# Sequence changes in a minibinder against DinB

The target is the damage-inducible protein DinB: MVALTGEELVAWNDKTAEQWRNLLETHPHLLALPCDVAGVKTVGELMQHIVAAQLRYAERLCGLPATPYEEIRYGTAAEVFATHVQGMDLFRRLIADSAYNWEEEVEFVTRRAGSLMATRKTFFIHAMTHGIRHYAQLATLVRQHGVAPDWPMDYLFMGARWA

The starting binder is: LIEEYRAIKARALELAGGDEDAFADLLTDGAKALLRAARARGLDTTEVRRLHQEIMMSLPNFDPDRDMVAAEESVDD

Structure prediction before any mutation:
């Protein structure tokens, strides 16, 4: 018996992404809003950052070459969330693989700083929580521009119901 | 080797003119060349690599999620 599963983290990211896709489909102008989070210039670039980071961590954990960051399209909600689906599909394959050793250490190579060593589990948890953190920043930013997300964002509502 | 790295950093800071991404890129390029030369000479690069990592991690715009590359593009190559 475990307190949390990888499937539960992926489901939370899927639900979050679904709600953001719906918001962007009804408010496509949000992608062009200015944003200076994480060195980006627009909300669209932050959305790209979220889904690209998730995809690229998933690819590394699968032993695949990482998709070049600049090839990841983000001009529409559909493009952004196609990348989200790709990343989550790869994570689900790893979760379903009973032979996958989540405690194995692997190397994450960066251009500027060199290599990081961490368990596969660390990179997975990072990818899941990194997305949630940036979506929370997005919620504040779009609210400041007059568009309020209208869904419960907290993990509590992945499993809780009103009595 | 540390003195050579500090000279590279000072030059990168001067050339960048307050642009943090330019500073990071210039220092990284210089560090890569220095580390490659030092390895060819059989020198211990541990202290320079550690200092460089500390400086990169201290930058406001440091983001390892965006900085992931193939090994040959790394500062350590």

All structures and effects on binding described here are computed predictions, not measurements.

(1) T28V/A71P changes the starting binder's T28, which packs on target R112, and A71, which grazes target V109. Carrying both, the binder is predicted to bind far more weakly. No reliable pose emerges, so contacts cannot show which change is responsible.

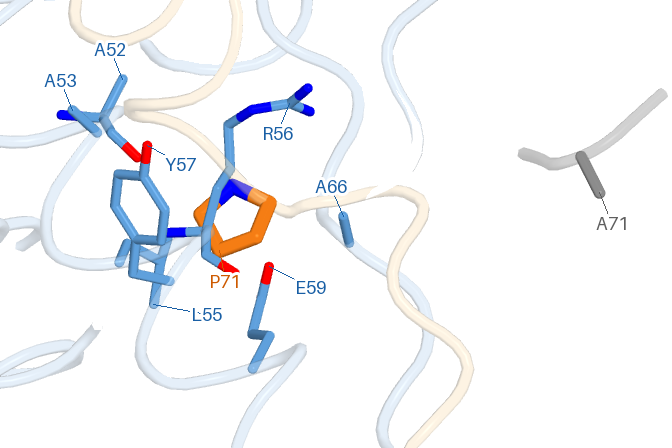
A71P, overlaid on the earlier pose near target R56 and Y57, with the old side chain gray, the new one orange and target residues blue. Throughout, dashed lines are the polar contacts of just the one model drawn; the text goes by what most predictions agree on, which may be fewer bonds.

(2) D67K/A71E changes binder A71 and D67, which contacts target T110, R111 and R112 and forms a salt bridge with R111. Placed in the starting design, the pair shifts predicted binding very unfavorably. The pose is uncertain, but a lysine facing two arginines plausibly turns attraction into repulsion.

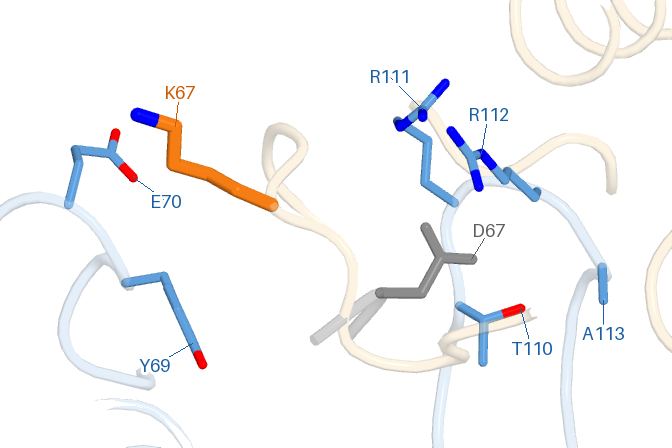
D67K, overlaid on the earlier pose near target T110, R111 and R112.

(3) A70L/S74D changes binder A70, marginally touching target V109, and S74, hydrogen-bonded to the target T110 backbone. The predicted effect is weaker binding. Without a dependable pose the cause is unclear, although aspartate cannot donate serine's hydrogen bond. The starting design remains the current lead.

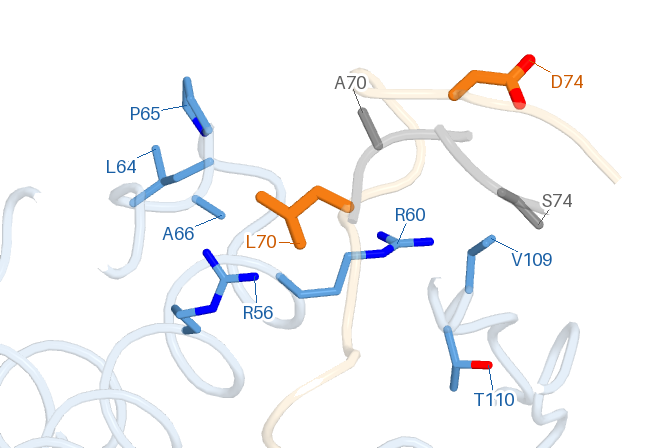
A70L/S74D with target R60, V109 and T110.

(4) V75Y/D77R changes binder V75, which pairs with the target R111 backbone and packs on R112 and A113, and D77, which has no stable contact. Carrying these, the binder improves in predicted binding and becomes the current lead. Y75 keeps the valine's contacts, while R77 adds a salt bridge to target E107 and a hydrogen bond to S115. This charge pairing may explain the gain, though neither change is tested alone.

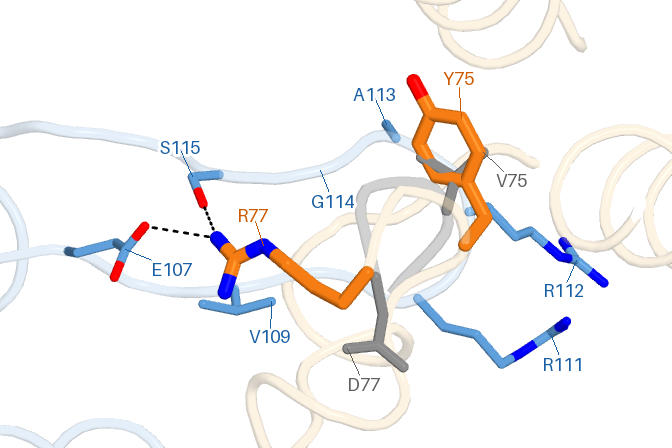
V75Y/D77R with target E107, R111, R112 and S115.

(5) M56W/R66V changes binder M56, packed on target R112, and R66, packed on target Y69. In the current lead, the pair moves modelled binding sharply for the worse. Both contacts persist, and W56 adds packing on target A113 and a hydrogen bond to the R112 backbone, so the contacts do not explain the loss.

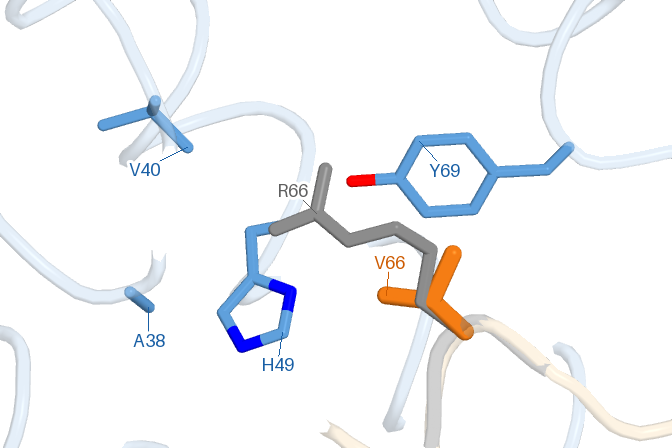
R66V with target H49 and Y69.

(6) D25N/D67A changes binder D25, salt-bridged to target R111 and R112, and D67, which packs on both and hydrogen-bonds to their backbone. The expected result is much weaker binding. N25 offers hydrogen bonds in place of salt bridges, and A67 keeps only T110 packing and backbone pairing with R111. Removing two negative charges beside these arginines is a likely cause.

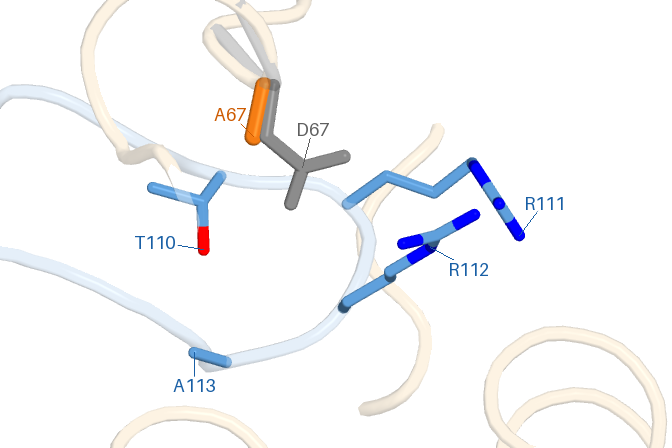
D67A with target T110, R111 and R112.

(7) D25W/D63I changes the same salt-bridging D25 and binder D63, which hydrogen-bonds to target H49. With these changes, the binder is severely impaired in predicted binding. No pose is trustworthy, but neither hydrophobic replacement could reproduce its aspartate's polar interactions.

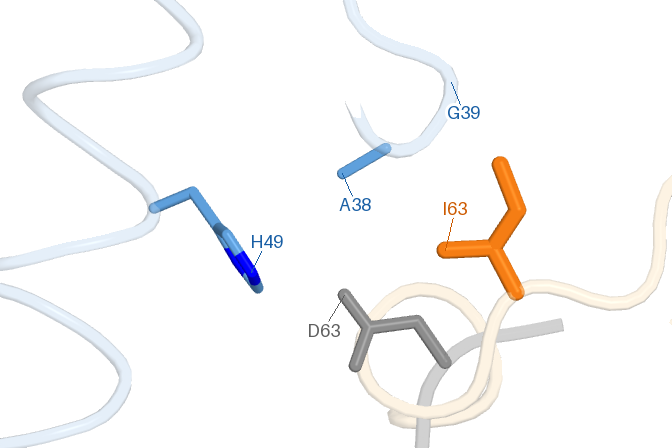
D63I, overlaid on the earlier pose near target A38, G39 and H49.

(8) L35V/A71P changes binder L35, in the second helix with no persistent target contact, and A71, at the edge of target V109. Added to the current lead, the pair shifts predicted binding favorably and is retained. V35 stays off the interface, P71 packs on V109, and binder Q53 gains contacts with target A113 and S115. Proline may also stiffen the loop. The loss in design 1 therefore probably reflects T28V or the different background.

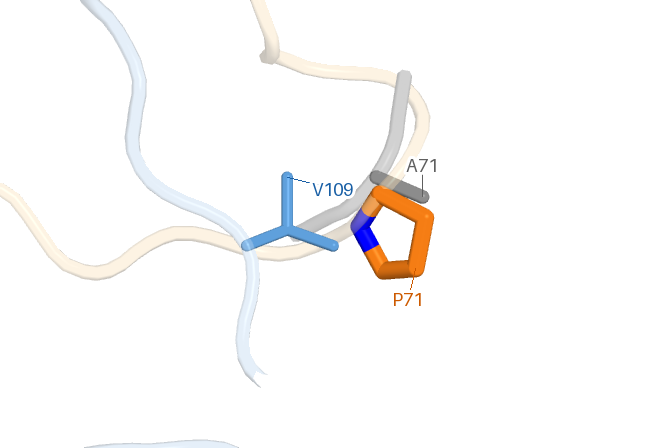
A71P with target V109.

(9) A24F/S74N changes binder A24, packed on target R112, and S74, bonded to the target T110 backbone. Binding is expected to weaken greatly. F24 still packs on R112, but N74 instead contacts target V109, G114 and S115, and binder R77 loses both its partners. As design 3 also suggests, the small serine may be needed to position the binder's tail.

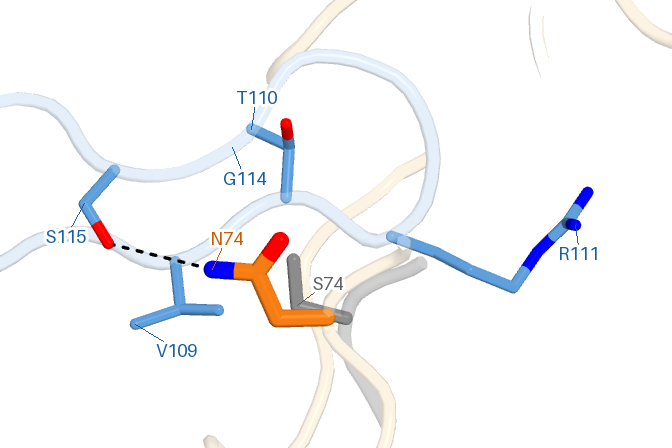
S74N with target V109, T110, G114 and S115.

(10) R66A/Y75R changes binder R66, which contacts target A38, H49 and Y69, and Y75, which lies against target R111 and R112. Bearing both, the binder is far poorer in modelled binding. A66 keeps only Y69, R75 finds no stable partner, and binder S74 and R77 lose their bonds. Repulsion between R75 and the target arginines may dislodge the tail.

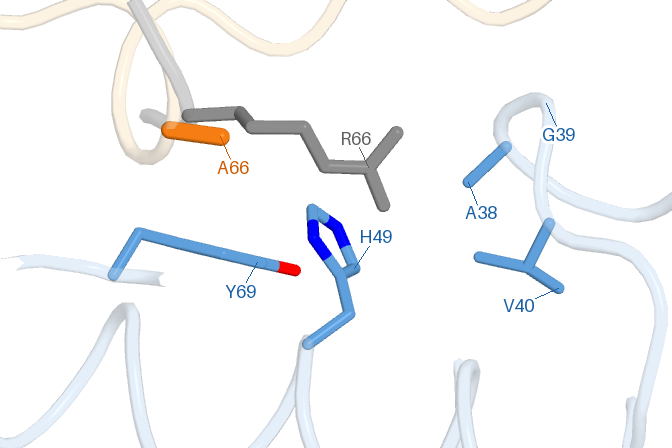
R66A with target A38, H49 and Y69.

(11) D21E/P64Y changes binder D21, now only brushing target R112, and P64, in slight contact with target Y57, T110 and L116. Introduced together, they shift predicted binding favorably, giving a new current lead. E21 forms a salt bridge with R112, and Y64 packs on target H126. The longer acid and the aromatic ring may each bridge a gap, but their contributions are not separated.

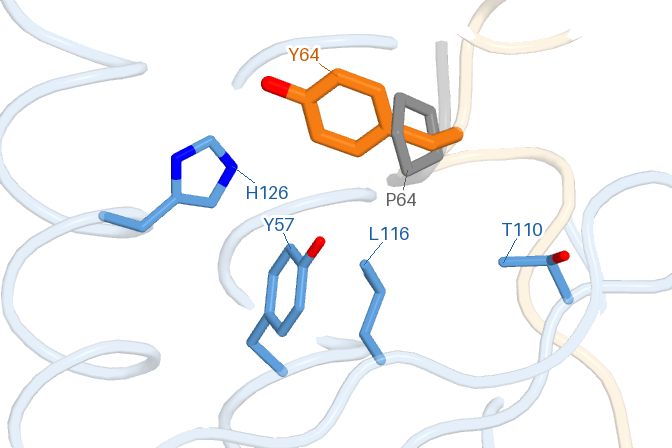
P64Y with target Y57, T110, L116 and H126.

(12) A24L/F62Y changes binder A24, now barely reaching target R112, and F62, packed on target R112 and A113. The predicted effect is that binding gets neither stronger nor weaker, and the current lead is kept. L24 packs on R112, and Y62 adds a hydrogen bond to target T110 while keeping its packing. Lost packing by binder Q53 and D65 may offset these additions.

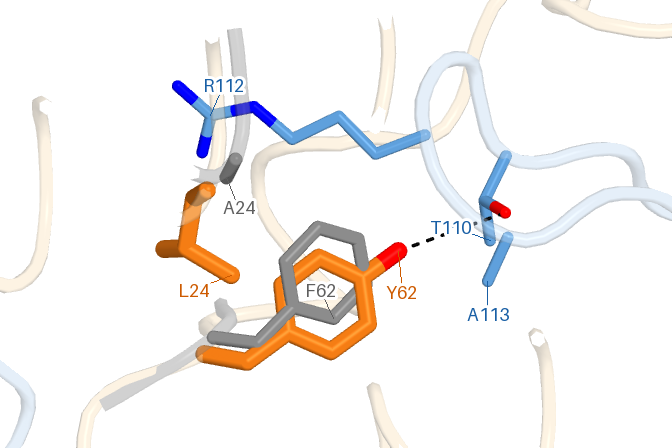
F62Y/A24L with target T110, R112 and A113.

(13) D65V/R66I changes binder D65, whose partners include target Y57, H126 and H130 through hydrogen bonds, and R66, which contacts target R56 and Y69. Carrying the pair, the binder is greatly impaired in predicted binding. The pose changes, with V65 at the target R112 backbone and I66 on T110, and binder E21 and D25 lose salt bridges. Valine cannot sustain the aspartate's hydrogen-bond network, which probably anchors the loop.

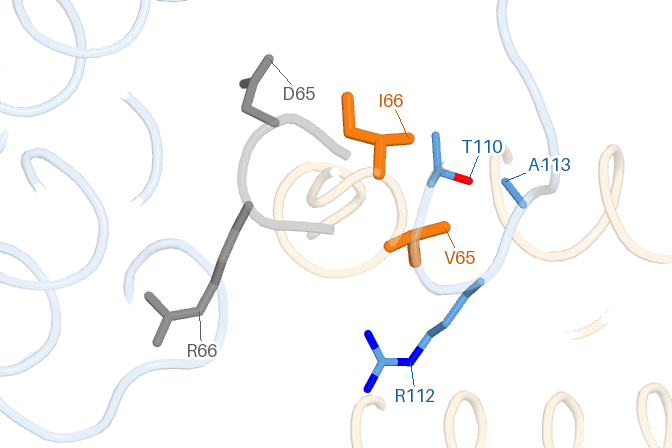
D65V/R66I near target T110, R112 and A113, with the old binder overlaid on the new pose.

(14) D67E/M68A changes binder D67, which grips target T110 to R112, and M68, packed on target R56, Y57, R60 and F108. In the current lead, the pair shifts computed binding very unfavorably. E67 preserves most contacts, including a salt bridge to R112, whereas A68 packs only on F108. Losing the methionine's broad packing is the likelier cause.

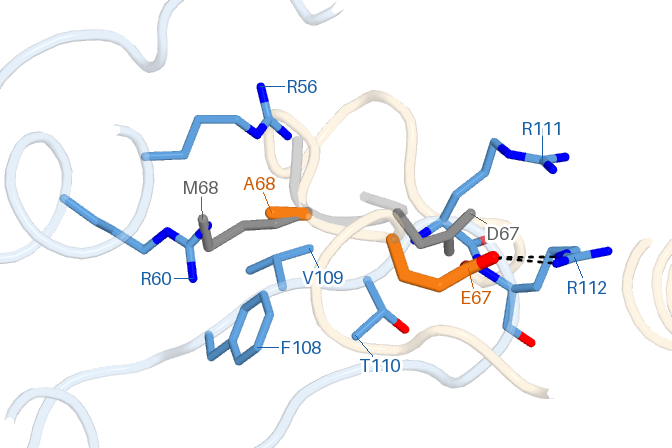
D67E/M68A with target R56, R60, F108 and R112.

(15) D67P/E73W changes binder D67 again, along with E73, which skims target R111. The predicted result is much weaker binding. The pose cannot be assigned with confidence, but proline lacks both the aspartate's charge and a backbone NH, either of which could matter against the target's arginine loop.

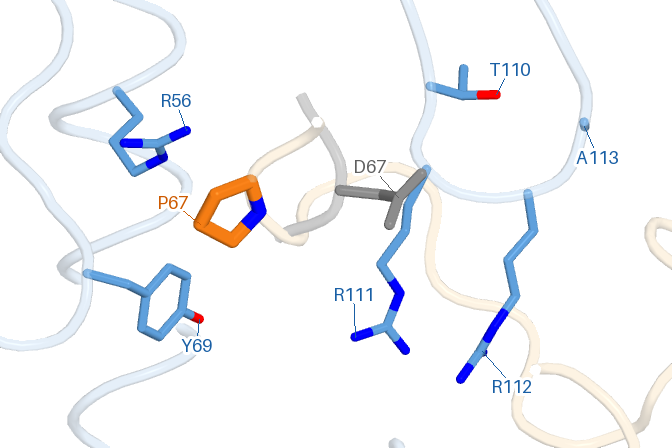
D67P with target T110, R111 and R112.

(16) D25Y/R77Q changes binder D25, paired with target R111 and R112, and R77, bonded to target E107 and S115. With both, the binder is impaired in predicted binding. Neither new residue holds a stable contact. A new salt bridge from binder E73 to R111 apparently does not compensate for the lost charge pairs.

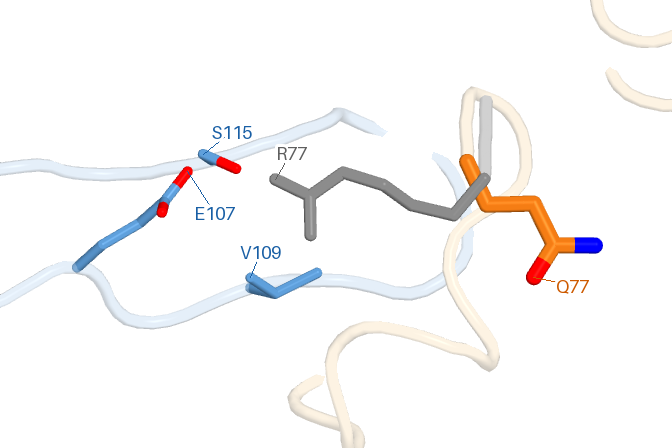
R77Q with target E107, V109 and S115.

(17) T28K/D67E changes binder T28 and D67, both of which pack on target R112. Placed in the current lead, the pair shifts predicted binding unfavorably. K28 keeps that packing but brings positive charge close to target R111, while E67 again loses packing on R111. Repulsion may contribute, as may the longer acid. The drop is smaller than in design 14, which shares D67E, consistent with M68A being costly.

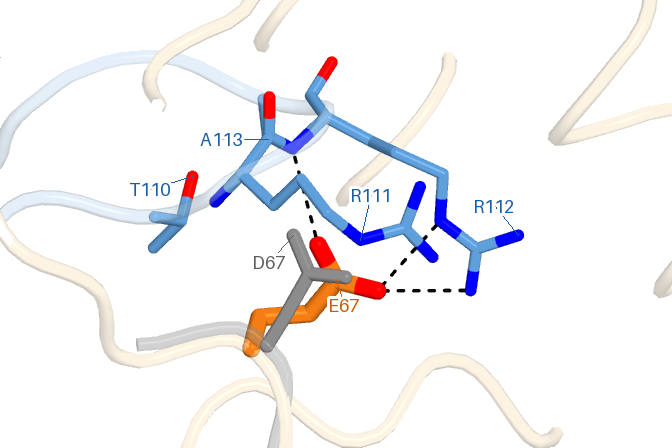
D67E with target T110, R111 and R112.

(18) F62R/M68Q changes binder F62, resting on target R112 and A113, and M68, spanning target R56, Y57, R60 and F108. The expected effect is far weaker binding. R62 has no lasting contact, and Q68 gains a hydrogen bond to R60 but stops packing on R56 and Y57. Both positions appear to prefer large, mostly nonpolar side chains.

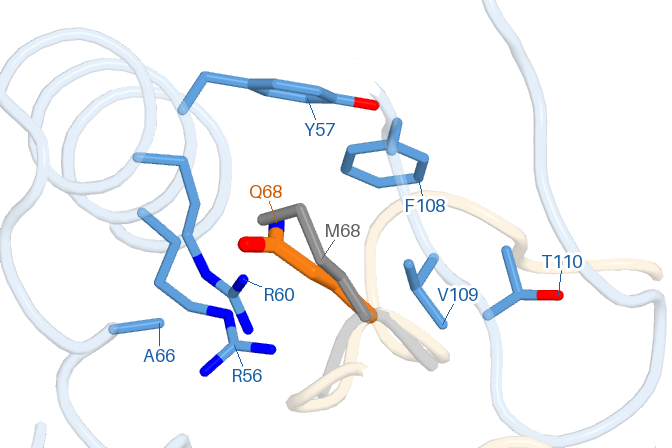
M68Q with target R56, Y57, R60 and F108.

The best binder overall is design 11, which combines D21E/L35V/P64Y/A71P/V75Y/D77R. It has a confidently modelled interface and is predicted to bind far better than the start.

Its sequence is: LIEEYRAIKARALELAGGDEEAFADLLTDGAKALVRAARARGLDTTEVRRLHQEIMMSLPNFDYDRDMVAPEESYDR

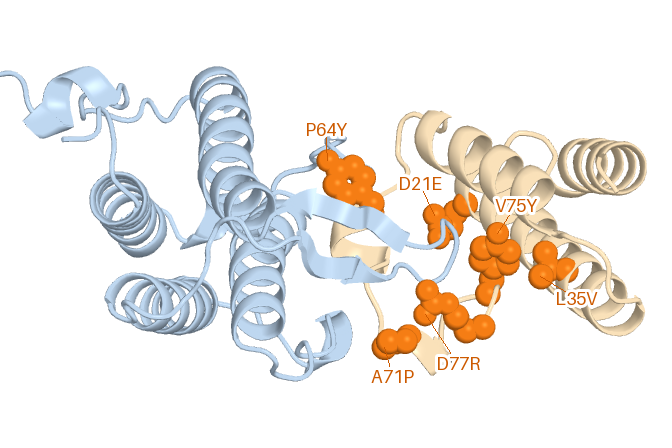
The final complex, with the target pale blue, the binder pale orange and side chains that differ from the start as orange spheres.

The predictions favor a binder that surrounds target R111 and R112 with acids (E21, D25 and D67) and packing groups (T28, M56, F62 and Y75). In the binder's long loop, they favor D65 hydrogen-bonding to target Y57, H126 and H130, D63 bonding to H49, aromatic Y64 on H126, and R66 retained. They also favor a long hydrophobic M68 across target R56, Y57, R60 and F108. Along the tail, the preferred design pairs the backbones of V69 and Y75 with target V109 and R111, sets P71 on V109, keeps a small hydroxyl at 74, and offers R77 to target E107.

Because changes come in pairs, these individual preferences are inferences. The predictions disfavor positive charge near the target's arginine pair (binder positions 28, 62, 67 and 75), removal of the anchoring acids, and a small or polar residue at 68. Added contacts alone do not ensure better predicted binding.